Editing a minibinder against DNA polymerase III subunit delta

The target was DNA polymerase III subunit delta from Rhodobacterales, possibly a single domain of it.

Target sequence: MTDARDPLHSLRRPRLLVQAARHGQASYRRERDLRRIAGAQAMPGPVLPALLDAEAALEQTRKTGDAGYDIARHVEVLIALMAEARRLPAPA

Starting binder: QEEKELAIKEFLKLLKKSYSVNPNNYEDFKNYPKWKFIFTDKKGKKIELIEPFKEGPDGSLPPSIIALLKAVAKGYESVEIIKLN

A model of the two together, with the target as the first chain:
């Protein structure tokens, strides 16, 4: 698939965060970055659903205004999410 | 011109949401290193921001924050990052 469309479009996140994820693509290293997101343990189950769950939790903390919104981690997860979504073949 | 000003405003808004690591202790970010961000436009005009941010394990800004700064700097010629302490 060569479509340059933003795979994060349907999530309706702030434009700045989506643009940051786009800029992070050139520096994305799959094994290193997924390990950093998962911490000491491997990601549970398939990578893309796990990233979607992690991203949703971070977005919820951003929207509610709860203390502890971790923008660095949110962008890190969005970078990985965009990169992993782009690895999928186009649906039939 | 207006778009790059909006990007800086959105950046600061997101940083304010990220300053507190503990909801009962806003003061935690006071111990973070301070970082100067210098955005230079095409005419050579500069805008400076000083914000606290936790350093990564190597003492530098995490790559995700560098990516965020690149997005903020889209309407600028460059951004310079200086660790202040």
């Amino acid at each position: 698939m060569t479509d340059a469309r933003d795979p994060l479009h349907s999530l309706r996140r702030p434009r700045l965060l989506v643009q940051a994820a786009r800029h992070g693509q050139a520096s994305y290293r799959r094994e290193r970055d997924l390990r950093r997101i998962a911490g000491a343990q491997a990601m549970p189950g398939p990578v893309l659903p796990a990233l979607l769950d992690a991203e949703a939790a971070l977005e919820q903390t951003r929207k509610t205004g709860d203390a502890g919104y971790d923008i660095a981690r949110h962008v890190e997860v969005l970078i990985a999410l965009m990169a992993e979504a782009r690895r999928l073949p186009a649906p039939a | 011109q207006e778009e790059k000003e909006l990007a800086i405003k959105e950046f600061l808004k997101l940083l304010k949401k990220s300053y507190s690591v503990n909801p009962n202790n806003y003061e935690d970010f006071k111990n973070y290193p301070k970082w100067k961000f210098i955005f230079t436009d095409k005419k050579g005009k500069k805008i400076e921001l000083i914000e606290p941010f936790k350093e990564g394990p190597d003492g530098s800004l995490p790559p995700s924050i560098i990516a965020l700064l690149k997005a903020v700097a889209k309407g600028y010629e460059s951004v310079e990052i200086i660790k202040l302490n």

Nothing here was measured, and every structure and outcome is a computed prediction.

Trial 1 changed the binder's first helix: E to P at position 3, F to Y at 11, L to G at 14 and K to P at 17. Computed binding dropped sharply, with no reliable pose. E3 had formed a salt bridge with target R15, L14 had rested on target L16, L17 and I71, and K17 had hydrogen-bonded to the target's R62 backbone. Glycine and proline probably sacrificed both contacts and helix stability.

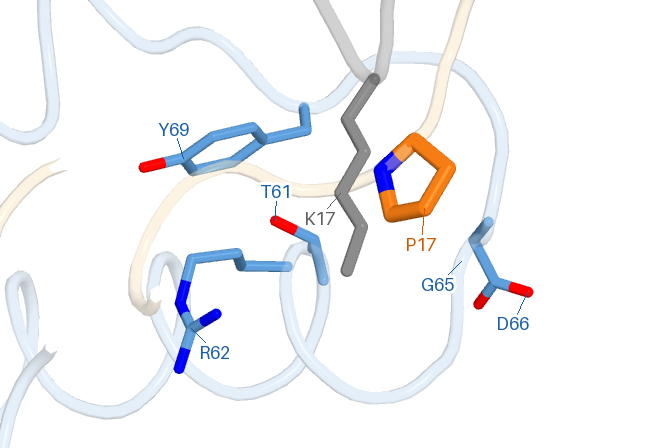
K17P overlaid on the earlier pose near target R62 and Y69, with the old side chain gray, the new one orange and target residues blue. Here and below, any dashes link polar atoms that lie close in one sampled model; the discussion ignores those that don't recur across predictions.

Trial 2, again from the starting binder, combined S to T at position 20, N to Q at 22, S to A at 64 and V to P at 72. It was predicted to be highly damaging, leaving the placement uncertain. Alanine lacks the hydroxyl that S64 offered the target's A72 backbone, and proline could distort the third helix where V72 met target L16.

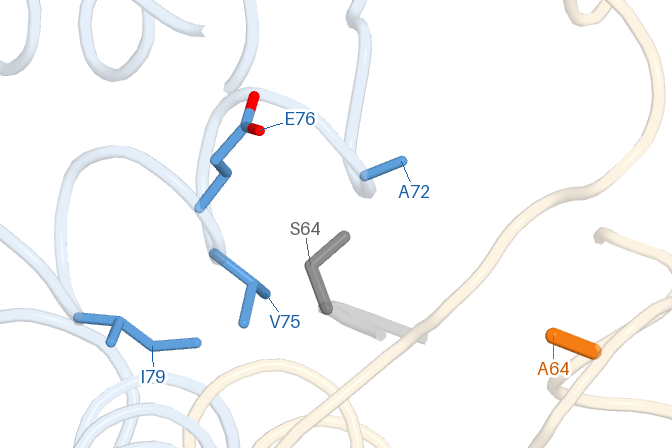
S64A overlaid on the earlier pose, beside target A72, V75 and E76.

Trial 3 paired K to I at position 17 with K to L at 70, and was predicted to weaken binding greatly. No dependable complex emerged. The lysines had lain against target R62 and Y69, and target H23, respectively. Both replacements are shorter, and isoleucine cannot supply K17's hydrogen bond.

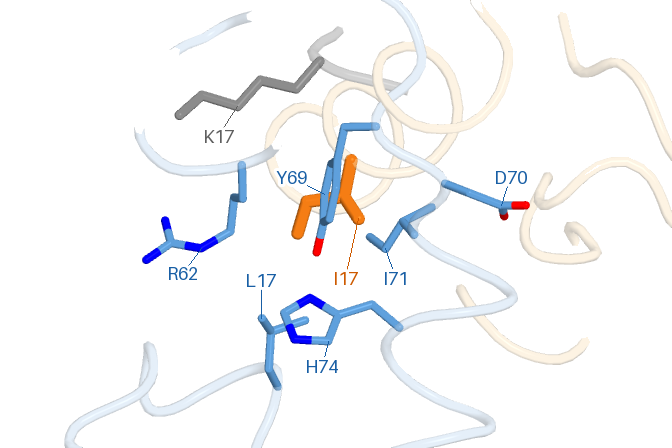
K17I overlaid on the earlier pose, near target R62, Y69 and I71.

Trial 4 tried E to F at position 3, A to V at 7, K to R at 17 and A to V at 71. The complex was predicted to be strongly destabilized, and its arrangement was unclear. Binder A71 had nestled against target Q19 and A20, where valine may not fit. Phenylalanine also ruled out the salt bridge.

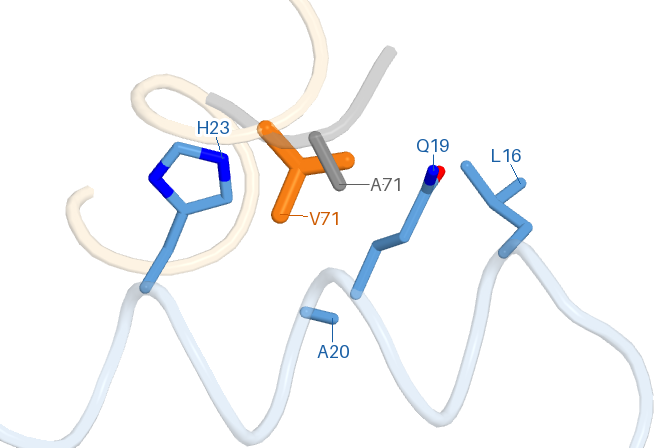
A71V overlaid on the earlier pose, facing target Q19 and A20.

In trial 5, S to K at position 64 and V to M at 72 sent computed binding far down, without a trustworthy pose. S64 had sat against target A72, V75 and E76, and V72 against target L16. Longer side chains may have crowded either site.

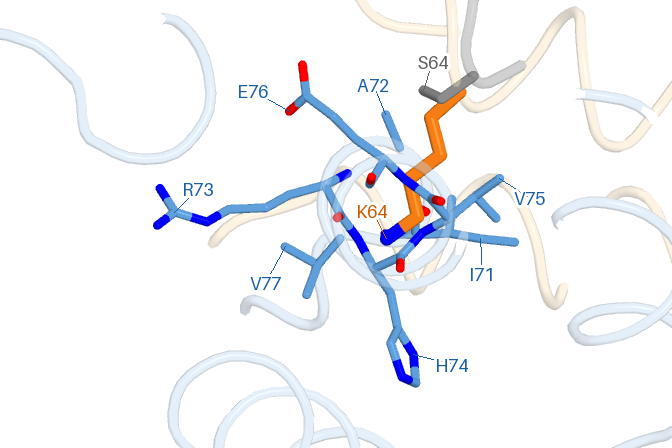
S64K overlaid on the earlier pose, near target A72, V75 and E76.

Trial 6 brought L to Q at position 14, K to R at 17, A to I at 71 and V to P at 72. Severe damage was predicted, and the binder had no settled position. Likely causes included a polar amide on L14's hydrophobic patch, extra bulk against target A20 and a helical proline.

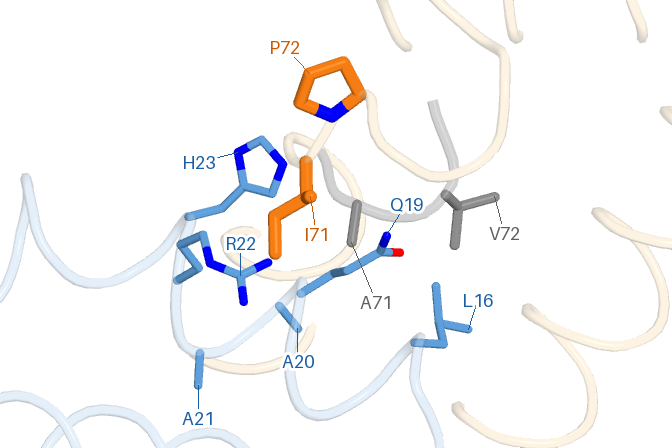
A71I and V72P overlaid on the earlier pose, by target L16, Q19 and A20.

Trial 7 used E to I at position 3, S to D at 18, K to R at 70 and A to V at 71. Predicted binding was much weaker, with the pose unresolved. Loop residue S18 had hydrogen-bonded to the backbone of target Y69 and I71. Aspartate cannot donate such a bond and may be costly to bury, though the valine was also suspect.

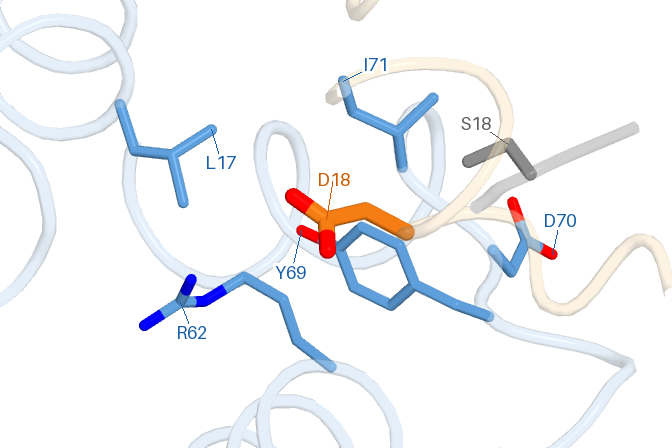
S18D overlaid on the earlier pose, next to target Y69, D70 and I71.

Trial 8 changed E to D at position 10, N to S at 22, and A to G at both 67 and 71. Computed binding fell steeply, and no convincing pose remained. E10 had leaned on target L16, and the alanines on target H23, Q19 and A20. Trimming them probably reduced packing, while glycines tend to loosen a helix.

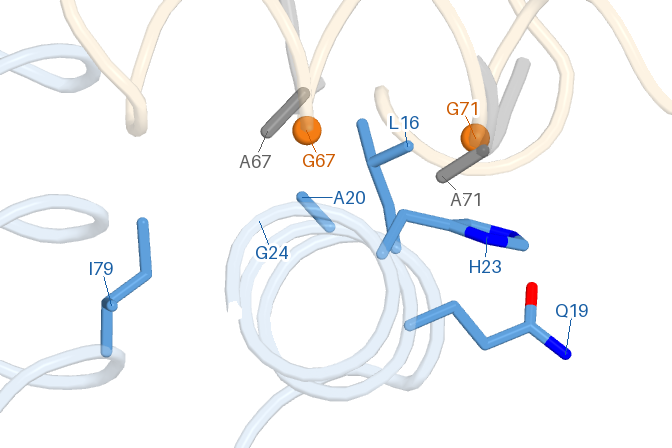
A71G and A67G, with target Q19, A20 and H23.

Trial 9 introduced E to N at position 3, E to R at 10, S to E at 20 and F to M at 53. These were predicted to destabilize the complex badly, leaving its geometry uncertain. S20 and F53 had only grazed the target. Removing two acids and adding arginine near target R15 may have been electrostatically unfavorable.

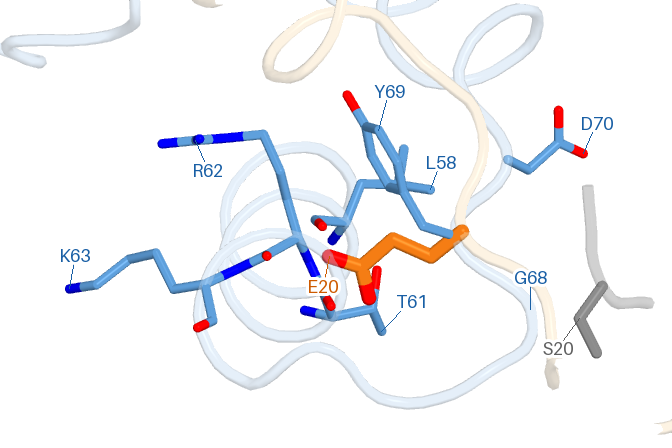
S20E overlaid on the earlier pose, near target R62, G68 and Y69.

Trial 10, F to V at position 11 and A to S at 71, was predicted to be very damaging and gave no reliable placement. F11 had merely brushed target L16, but may have supported the binder's core. Serine put a hydroxyl where a methyl had met target Q19 and A20. None of the edits so far was kept.

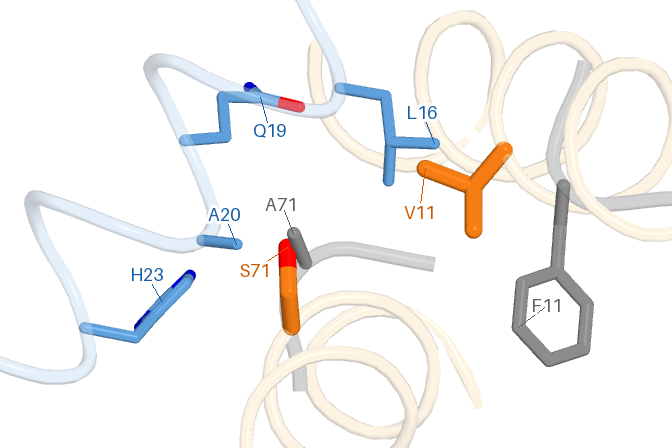
A71S and F11V, with target L16, Q19 and A20.

Trial 11 made Y to R at position 19 and Y to M at 76, and was predicted to strengthen binding. Neither loop position held a steady target contact before or after. Binder K74 no longer lay near target R15, which perhaps eased repulsion, but the contacts offered no direct explanation. This became the best design so far.

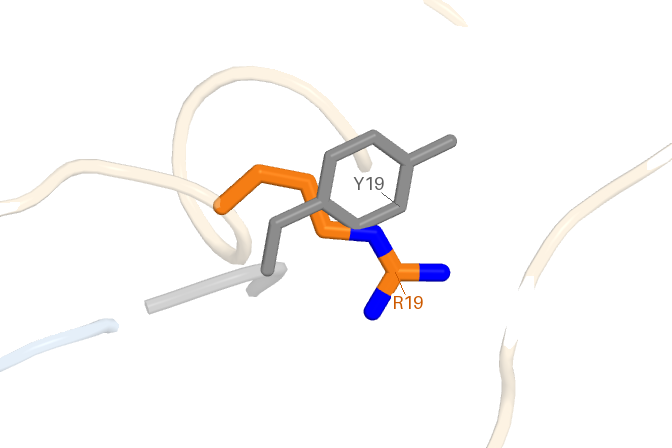
Y19R, with no target residue close enough to draw.

Trial 12 added S to V at position 18 and N to L at 25 to that design, and computed binding went down. Valine still touched target Y69 but lost serine's hydrogen bond to its backbone, and K17 stopped packing against target R62. Position 25 met target A67 either way, so the missing hydroxyl seemed the likelier cause. Both edits were dropped.

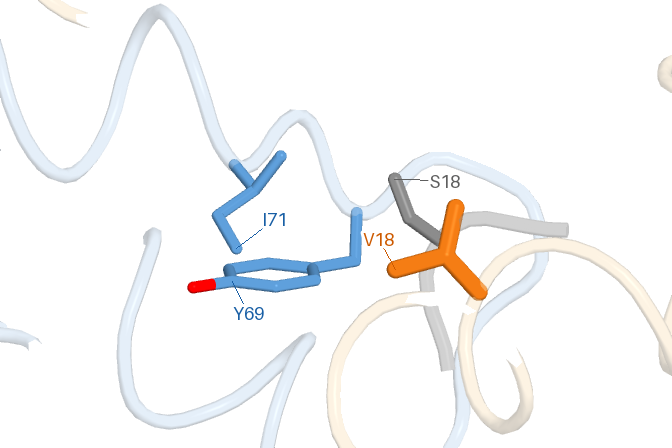
S18V beside target Y69 and I71.

Trial 13 combined L to F at position 15, K to Y at 17, S to P at 64 and A to T at 67. Binding was predicted to weaken drastically, with no credible pose. The set replaced the residues bonding to the target's R62 and A72 backbones and added a branched side chain against target H23. It was discarded.

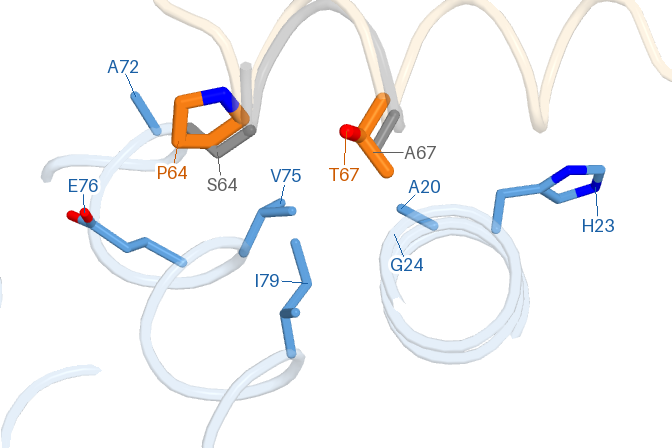
S64P and A67T, with target H23, A72, V75 and E76.

With A to P at position 7 and E to D at 10, trial 14 lowered computed binding greatly. The shorter aspartate only skimmed target L16, where glutamate had packed, and proline probably strained the first helix. New contacts from F11 to target L16 and from L14 to target R62 did not save the pair.

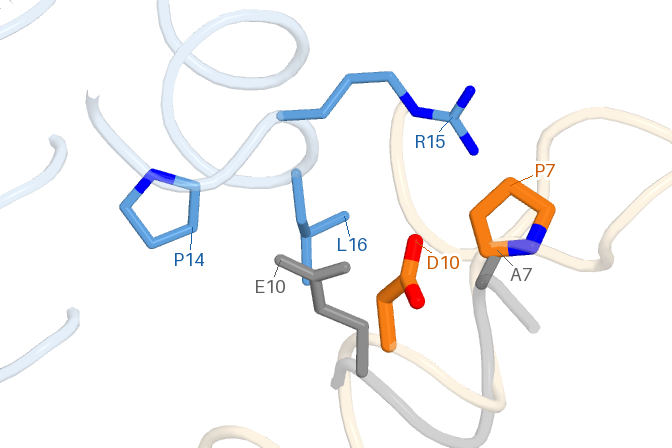
E10D and A7P near target P14, R15 and L16.

Trial 15 changed E to S at position 2, Y to P at 26, K to R at 34 and K to A at 74. The set was predicted to be advantageous. The first three positions had no lasting target contact, while position 74 traded a glancing touch on target Q19 for one on H23. Binder A67 actually lost its packing on target H23. Removing a positive charge near an arginine-rich surface may have helped, but the contacts left the gain unexplained. All four edits joined the best design so far.

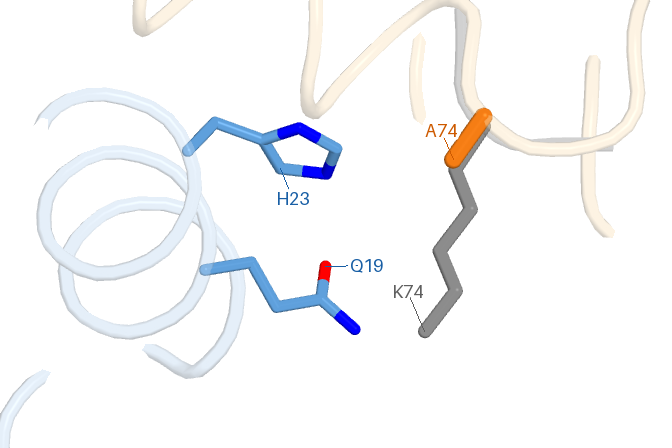
K74A near target Q19 and H23.

Trial 16 tested R to F at position 19 and V to L at 72 on that design, and was predicted to destabilize the complex severely. Position 19 still made no steady contact. Leucine only grazed target L16, and L14 lost target I71, although F11 gained L16. Valine's compact shape may have suited this hydrophobic cluster better. Neither edit was retained.

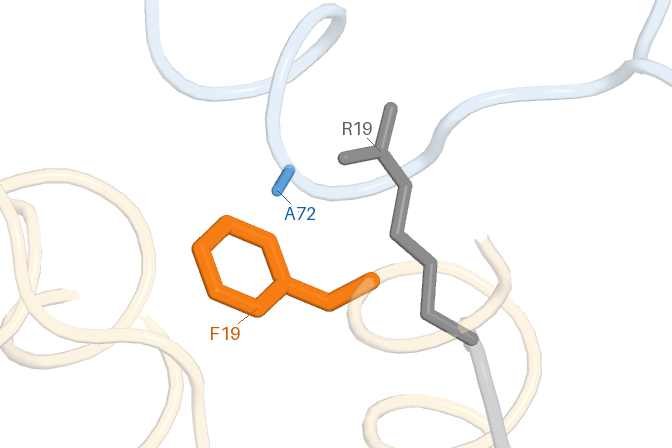
R19F with the old binder overlaid on the new pose, near target A72.

Trial 17 made A to E at position 7, F to M at 11, L to F at 15 and A to G at 67. Computed binding went far down. The binder shifted, with M11 settling on target L16 and I71, and S18 and S20 hydrogen-bonding to target D70. However, L14 left target L17, and K17 and S18 lost their bonds to the target's R62 and Y69 backbones. The new contacts apparently could not replace the old, and the set was rejected.

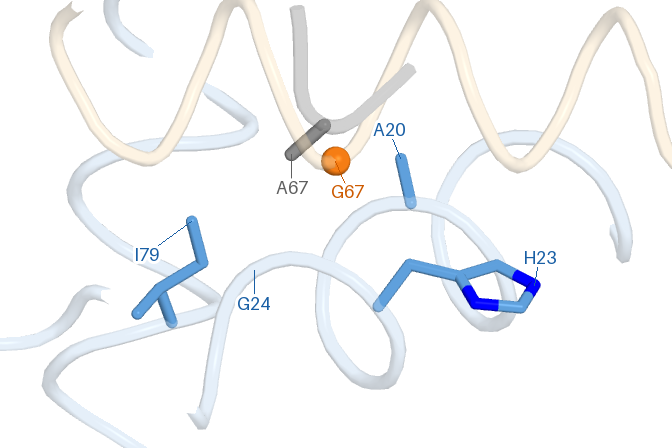
A67G with target A20, H23, G24 and I79.

The best design overall came from trial 15 and had a confidently predicted interface. It carried S2, R19, P26, R34, A74 and M76.

Final binder: QSEKELAIKEFLKLLKKSRSVNPNNPEDFKNYPRWKFIFTDKKGKKIELIEPFKEGPDGSLPPSIIALLKAVAAGMESVEIIKLN

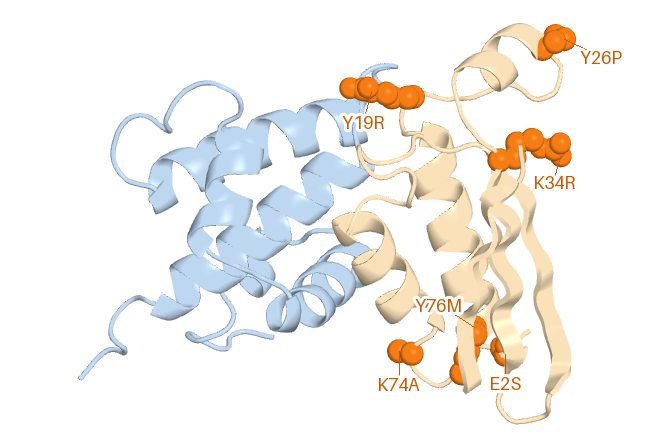
The final complex, with the target pale blue, the binder pale orange and side chains changed from the start as orange spheres.

Since edits always came in groups, individual preferences remain inferences. The predictions favor covering target L16, L17, A20 and I71 with binder L14, L68 and V72, supported by E10 on target L16 and by F53, P62 and I65 around target A72. They favor keeping K17, S18 and S64 as hydrogen-bond partners for the target backbone at R62, Y69, I71 and A72. Binder position 71 appears to need alanine against target Q19 and A20, since larger, smaller and polar replacements all came with large predicted losses, and K70 suits the contact with target H23.

The predictions argue against prolines or glycines in the contacting helices, extra bulk at binder positions 64, 71 and 72, and possibly positive charge near target R15. Both predicted gains came from leaving the central contact residues alone and editing positions with little or no target contact.